The target was a bacterial protein containing an ApeI dehydratase-like domain. Its binding site lay across several strands and an adjoining loop, where hydrophobic side chains were interspersed with charged ones. The binder was an antibody Fv. Every structure described here was modelled, and each gain, loss or lack of change was a computed estimate rather than a measurement.

Target sequence: MIKHPKLLASEISADKSECILEIYIPKEIIFFLGHFADTPILPGVVQVDWAIYFSEKLMDINKNNIRDIPQVKFTQVIFPDTQLFLSLKRENNKIRFRYFDEINIYSLGIFKI

Starting antibody: VH: QVQLVQSGAEVKKPGASVKVSCKASGYTFWRRLIHWVRQAPGQRLEWMGWINLSSGKTKYSQKFQGRVTITRDTSASTAYMELSSLRSEDTAVYYCAGTDRELGSPRAFAYWGQGTLVTVSS VL: DIQMTQSPSTLSASVGDRVTITCRASQSIIDMVAWYQQKPGKAPKLLIYDADSLASGVPSRFSGSGSGTEFTLTISSLQPDDFATYYCQQGLGESLTFGQGTKVEIK

Modelled complex:
């Protein structure tokens, strides 16, 4: 069962405060499997969960210390088979995330740690 | 090192067209946009549109839709902006601008051409 | 389009002063704001991106803050080279828009 994007490339700063990931969203991912979805889209909660997941995995963030997600905006839908970037940036007690490509901003937000 | 070098100043009459070039050097093979931004005397900067140098896809500001055409020559690493049906209000400095992927910010302009003054007068 | 409203329009200050310029977006742009410095006859220069990140080669006396709809550029101790016009820019909308500018002048 596939529940995370395919990681094509990553660049992580030496202090692990900045991370940019090139990811691919396979159509086989568990969140697209279902008999009731006419047009499968990547749910917003999954986008936030993945930002948290990679923050913990790559940036030494303890996900249990996340206190609040005060700002999130979803501006464009992410479909299966999309290749895009996820950027993560730690600034003091915040992590900023952004899903984008050279043309589009798909979603962005801030969570507090 | 990224450089954006623009063509020289132009003087045009109302109703004419102008075509400004922007030669990009130092770009890697990553997918890249060139934006066009203008500034009339004493006025704020005004975004006009962008082109993807590799695909040729464009996006235009609603204000300029129908009058602006942005093109590129991939072999010369050059973008062009053409503005038609010129009016006196189109007198401005025209800039090309680029982003830096390493910033993680696809919409902040890290690189700017030197600007091209286009003067529209009768 | 997302409107960017900058204040003040003009600011008189002396070398060594702390200078604060504000920018307000008509809707939340989270952190998608950049700040530019422009001197007469020159192209704009990027100072701050993503609300609070300092661009390469920019002196540390420049800082940015804010999120959502309100953003601030601060110059902690004004230097002679800092007399210029400053613009904010939102990067979230389909069209990119700039504030009207703040001219920082010698008092």
């Amino acid at each position: 069962m596939i529940k995370h994007p395919k990681l094509l490339a990553s660049e992580i700063s030496a202090d692990k405060s900045e991370c940019i990931l090139e990811i691919y969203i396979p159509k086989e991912i568990i969140f697209f499997l279902g008999h009731f979805a006419d047009t499968p889209i990547l749910p917003g909660v999954v986008q936030v969960d993945w930002a948290i997941y990679f923050s913990e995995k790559l940036m030494d963030i303890n996900k249990n210390n996340i206190r609040d997600i005060p700002q999130v905006k979803f501006t464009q839908v992410i479909f299966p088979d999309t290749q895009l970037f996820l950027s993560l940036k730690r600034e003091n007690n915040k992590i900023r995330f952004r899903y984008f490509d050279e043309i589009n901003i798909y979603s962005l937000g801030i969570f507090k740690i | 090192q990224v450089q954006l070098v623009q063509s020289g100043a132009e003087v045009k009459k109302p109703g004419a067209s102008v075509k400004v070039s922007c030669k990009a050097s130092g770009y890697t093979f990553w997918r890249r946009l060139i934006h066009w931004v203008r500034q009339a005397p004493g006025q704020r900067l005004e975004w006009m549109g962008w082109i993807n140098l590799s695909s040729g896809k464009t996006k235009y500001s609603q204000k300029f839709q129908g009058r602006v055409t942005i093109t590129r020559d991939t072999s010369a690493s050059t973008a062009y902006m053409e503005l038609s049906s010129l009016r006196s209000e189109d007198t401005a400095v025209y800039y090309c601008a680029g982003t830096d992927r390493e910033l993680g910010s696809p919409r902040a302009f890290a690189y700017w051409g030197q600007g091209t003054l286009v003067t529209v007068s009768s | 389009d997302i409107q960017m409203t900058q204040s003040p329009s003009t600011l008189s200050a002396s070398v060594g002063d702390r200078v604060t310029i504000t920018c307000r977006a008509s809707q939340s742009i989270i952190d998608m704001v950049a700040w530019y410095q422009q001197k007469p006859g020159k192209a704009p220069k990027l100072l701050i991106y993503d609300a609070d990140s300092l661009a390469s080669g920019v002196p540390s006396r420049f800082s940015g803050s804010g999120s959502g709809t309100e953003f601030t550029l601060t110059i902690s101790s004004l230097q002679p080279d800092d007399f210029a016009t400053y613009y904010c820019q939102q990067g979230l909308g389909e069209s990119l828009t700039f504030g009207q500018g703040t001219k920082v002048e010698i008092k």

Numbering runs sequentially along each chain. Antibody residues are marked VH or VL, and unmarked residues belong to the target. At the outset, VH met the loop around Glu102, Ile103 and Ile105, while VL covered strands bearing Lys73, Arg96, Arg98 and Leu108. Each design was made from the best one so far, the template, and compared with it.

The substitutions VH N52R and R107M were together predicted to be very harmful. In the template, VH Asn52 grazed Glu102, while VH Arg107 hydrogen-bonded to the Ile103 backbone and lay against Ile105. Methionine cannot donate that bond, but the complex could not be modelled reliably, so the cause remained uncertain.

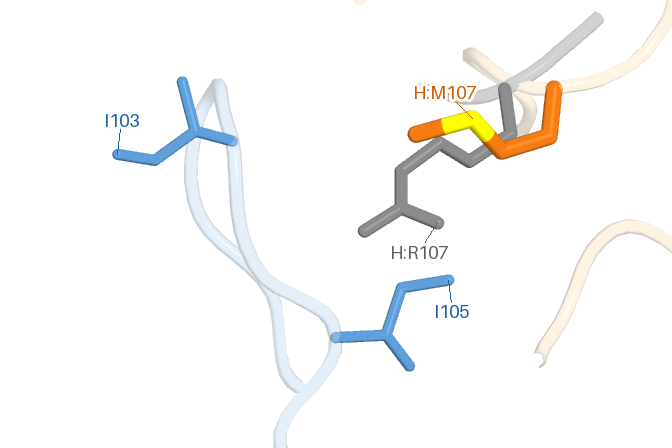
VH R107M near Ile103 and Ile105, with the old side chain gray, the new one orange and target residues blue. Only one of the repeated predictions is pictured each time, with dashes for its possible hydrogen bonds; the discussion ignores those that don't recur across predictions.

Combining VH W50R with R101Y was predicted to be harmful. VH Arg50 kept the tryptophan's contact with Ile103 and added a hydrogen bond to its backbone. VH position 101 touched the target only lightly as either residue, and VH Arg31 stopped packing against Glu102. The new bond may have been poor compensation for a broad aromatic face beside isoleucine.

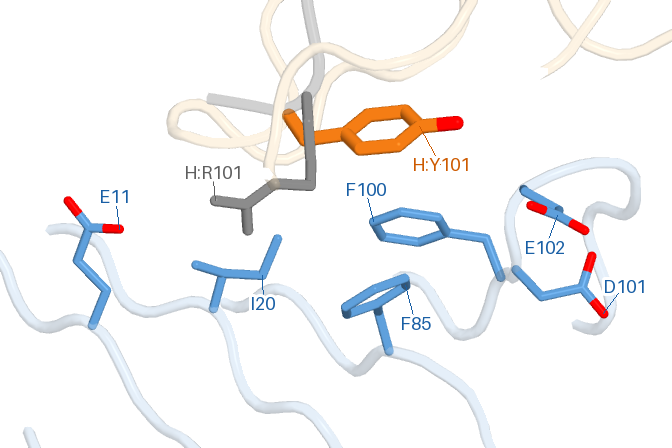
VH R101Y with target residues including Ile20, Phe85, Phe100 and Glu102.

A harmful effect was also predicted for VH R31S with R107N. VH Ser31 made no lasting contact where arginine had formed a salt bridge with Glu102. VH Asn107 lost the bond to the Ile103 backbone and only brushed Ile105. Both replacements were probably too short, and a new hydrogen bond from VH Asn52 to Glu102 did not make up the difference.

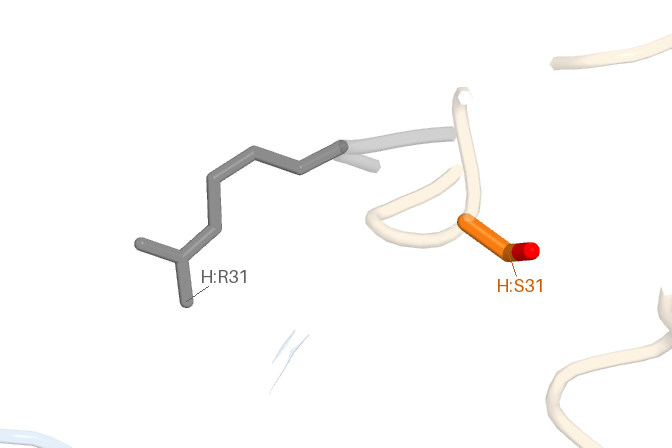
VH R31S, with the old binder superimposed on the new pose and no target residue near enough to draw.

VH S105N with VL Q27E was predicted to be helpful, and this design became the template. In CDR-L1, a hydrogen bond to Lys73 became a salt bridge, as glutamate offered glutamine's reach with a complementary charge. VH Asn105 remained peripheral, grazing Phe100 as well as Arg98, while VH Arg101 settled against Phe85. The charge pairing was a plausible source of the gain, although neither substitution was tested alone.

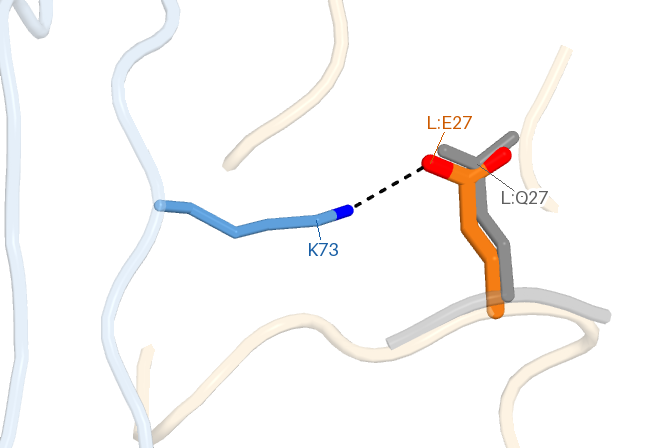
VL Q27E and the target's Lys73.

The pair VH L33A and VL D52S was predicted to be helpful and was carried forward too. VL Asp52 had formed a salt bridge with Arg96 but sat close to the like charge of Glu91. Serine gave up the bridge and hydrogen-bonded to Glu91, presumably relieving repulsion. VH Ala33 kept the leucine's contact with Ile103 but not with Glu102, which VH Asn52 now engaged. VH Pro106 also reached Ile103, suggesting that the smaller residue let the target loop nestle differently.

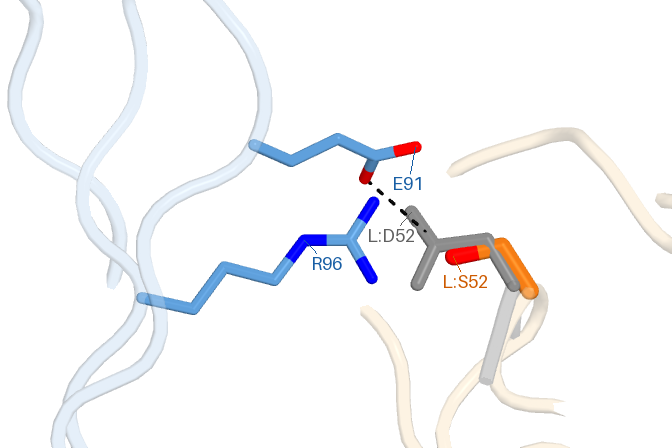
VL D52S with Glu91 and Arg96.

On its own, VL L92Y was predicted to be harmful. The leucine in CDR-L3 had rested on Leu108, whereas tyrosine lay against Lys73 and Thr75. The VL Glu27 salt bridge to Lys73 disappeared, as did the contacts of VH Asn52 with Glu102. The large ring appeared to abandon a hydrophobic partner and disturb its neighbours.

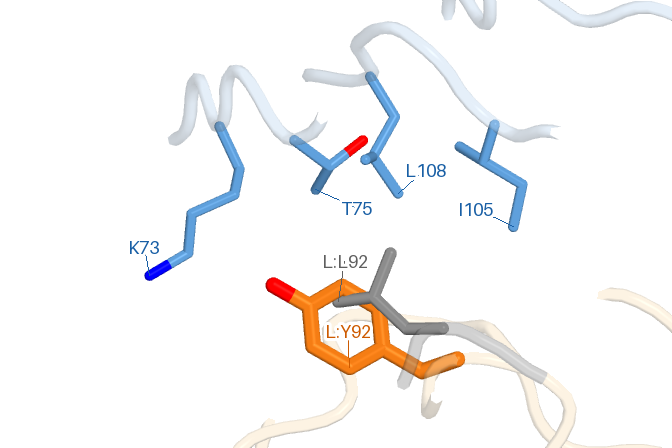
VL L92Y among Lys73, Thr75, Ile105 and Leu108.

VH L103D with VL Y49R was predicted to be harmless, offering no advantage over the template. VH position 103 lost its backbone hydrogen bond to Lys89, and the aspartate merely skimmed Ile20. VL Arg49 put a positive charge near Lys89, which tyrosine had only grazed. New hydrogen bonds from VL Ser53 to Lys89 and VL Ser67 to Gln71 may have offset these drawbacks.

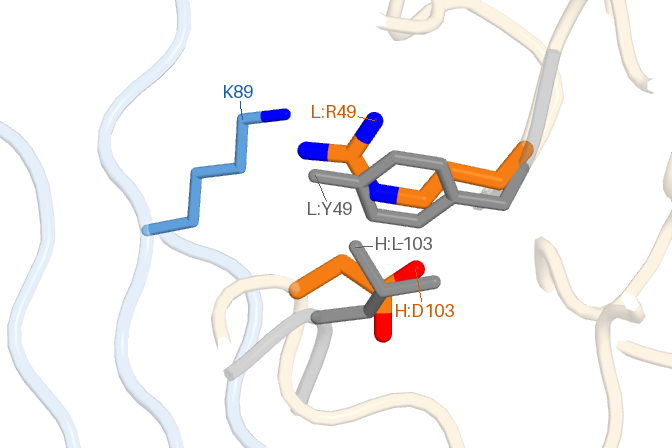
VH L103D and VL Y49R, with Lys89 drawn.

For VL S28I with A51Y, the prediction was again harmless, and the template stayed. VL position 28 bonded to Lys73 through its backbone, which isoleucine did as readily as serine. VL Tyr51 hydrogen-bonded to Glu91 and packed against Arg96, which alanine had scarcely reached, but VL Asp50 lost its backbone bond to Arg96. Gain and loss perhaps cancelled.

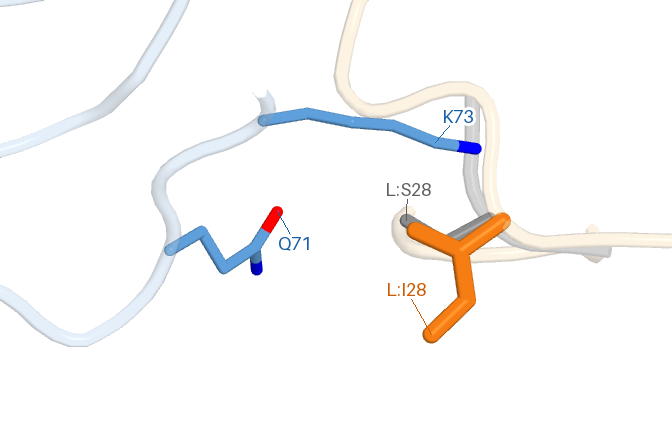
VL S28I beside Gln71 and Lys73.

Introducing VH R101L and P106F together was predicted to be harmful. VH Leu101 fell out of contact where arginine had lain on Phe85. VH Phe106 retained the proline's contacts with Phe100, Ile103 and Ile105 but not Glu102, and VH Asn52 lost hold of that glutamate too. Either substitution could have loosened the fit of CDR-H3.

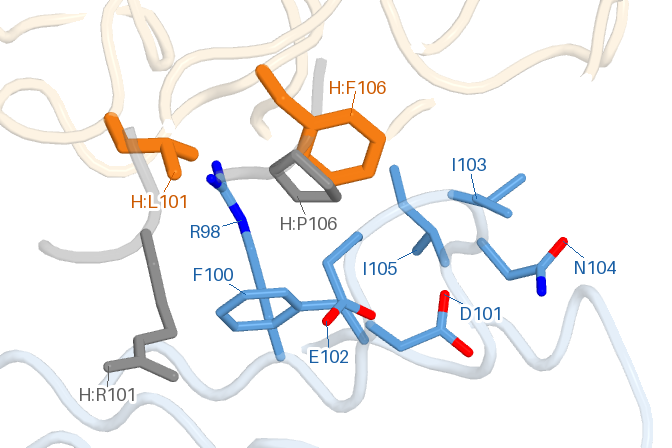
VH P106F and R101L, with target residues including Phe100, Glu102, Ile103 and Ile105.

VH P106V, made alone, was likewise predicted to be harmful. Of the proline's partners, valine kept only Phe100, and the VH Leu103 backbone and VL Asp50 both lost their links to Lys89. Since valine is similarly small and nonpolar, proline's value probably lay in its ring shape and its restraint of the CDR-H3 backbone.

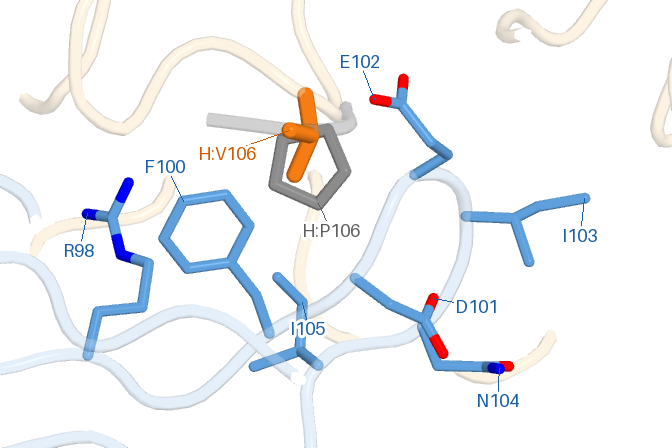
VH P106V and the target segment from Phe100 to Ile105, together with Arg98.

The conservative substitution VL I30L was predicted to be harmless and was not retained. Leucine still covered Gln71, Lys73 and Leu108, while giving up Val72, Gly109 and Ile110. Aliphatic cover of the shared patch seemed to matter more than the branching of the side chain.

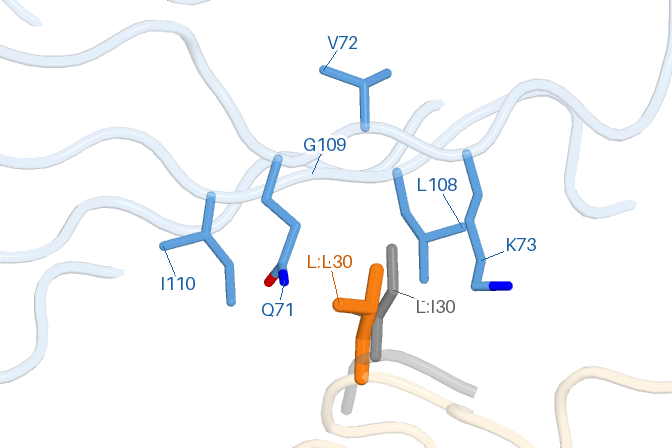
VL I30L with target residues including Gln71, Lys73, Leu108 and Ile110.

VH G104F with VL L92H was predicted to be harmless as well, leaving the template in place. VH Phe104 exchanged the glycine's backbone bond to Arg98 for packing on Ile20, Phe85 and Phe100. VH Arg101 shifted from Phe85 to a salt bridge with Glu102, which VH Asn52 released. VL His92, unlike the earlier tyrosine, preserved the contact with Leu108 while reaching Lys73, which may explain why it was tolerated in this pair.

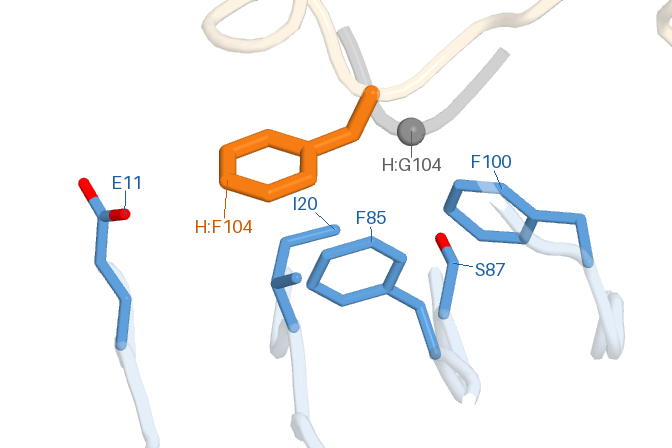
VH G104F with target residues including Ile20, Phe85 and Phe100.

The single substitution VH A33R was predicted to be harmful. Arginine replaced the alanine's packing on Ile103 with hydrogen bonds to the backbone of Glu102 and Ile103. Meanwhile, CDR-H3 lost its contact with Phe85 and its backbone bonds to Lys89 and Arg98. The long, charged side chain apparently gained local bonds at the expense of the wider fit.

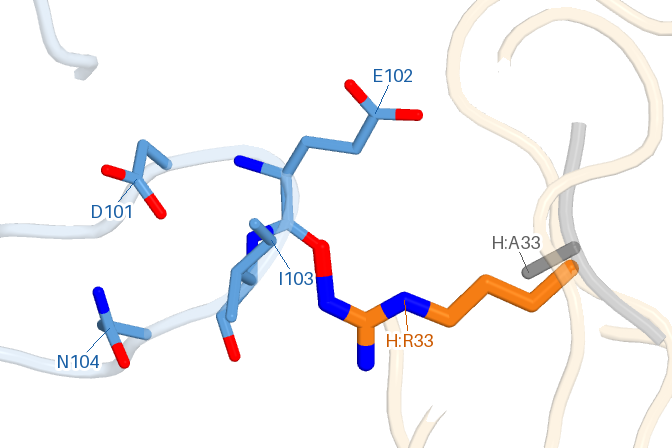
VH A33R near Glu102 and Ile103, with the old binder superimposed on the new pose.

VL D31Y was predicted to be helpful and gave a new template. Aspartate had lain against Arg96 and formed a salt bridge with Arg98. Tyrosine kept the Arg96 contact, extended over Leu108 and Ile110, and hydrogen-bonded to the Phe97 backbone. Covering hydrophobic surface while satisfying a backbone polar group seemed to outweigh the lost bridge, perhaps because VL Asp50 still paired with Arg98.

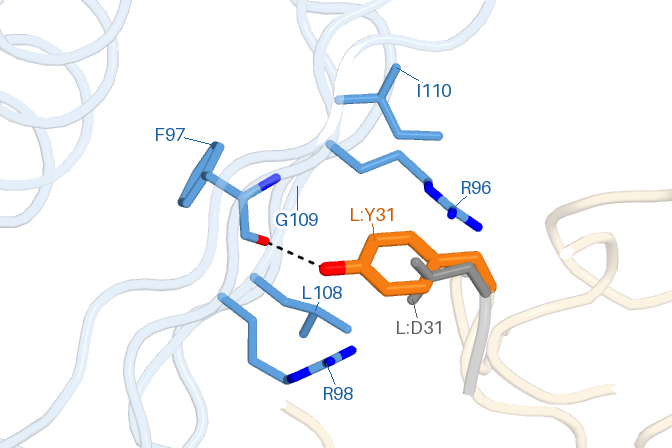
VL D31Y with target residues including Arg96, Phe97, Arg98, Leu108 and Ile110.

That design was the best overall, combining VH L33A and S105N with VL Q27E, D31Y and D52S. It was predicted to be far better than the starting antibody, and its interface was modelled with confidence.

Final antibody: VH: QVQLVQSGAEVKKPGASVKVSCKASGYTFWRRAIHWVRQAPGQRLEWMGWINLSSGKTKYSQKFQGRVTITRDTSASTAYMELSSLRSEDTAVYYCAGTDRELGNPRAFAYWGQGTLVTVSS VL: DIQMTQSPSTLSASVGDRVTITCRASESIIYMVAWYQQKPGKAPKLLIYDASSLASGVPSRFSGSGSGTEFTLTISSLQPDDFATYYCQQGLGESLTFGQGTKVEIK

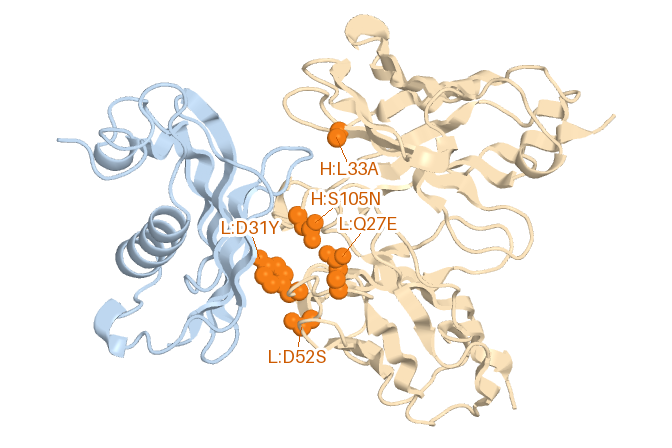
The whole final complex, with the target pale blue, the antibody pale orange and side chains that differ from the start as orange spheres.

On the strands, the predictions favored hydrophobic cover of Leu108 and its surroundings: isoleucine or leucine at VL 30, tyrosine at VL 31 and leucine at VL 92, with VL Met32 present throughout. Around this patch, the preferred design matched charges individually, with VL Glu27 facing Lys73, VL Asp50 facing Arg98 and a neutral VL Ser52 beside Glu91.

At the target loop, the predictions favored proline at VH 106 and a small nonpolar residue at VH 33. The arginines at VH 31, 101 and 107, along with VH Trp50 and Asn52, also appeared worth keeping, although they were changed only in pairs. The substitutions to avoid were arginine at VH 33, tyrosine at VL 92 and replacements of VH Pro106, and more generally those that bought a local contact by unsettling the fit around it.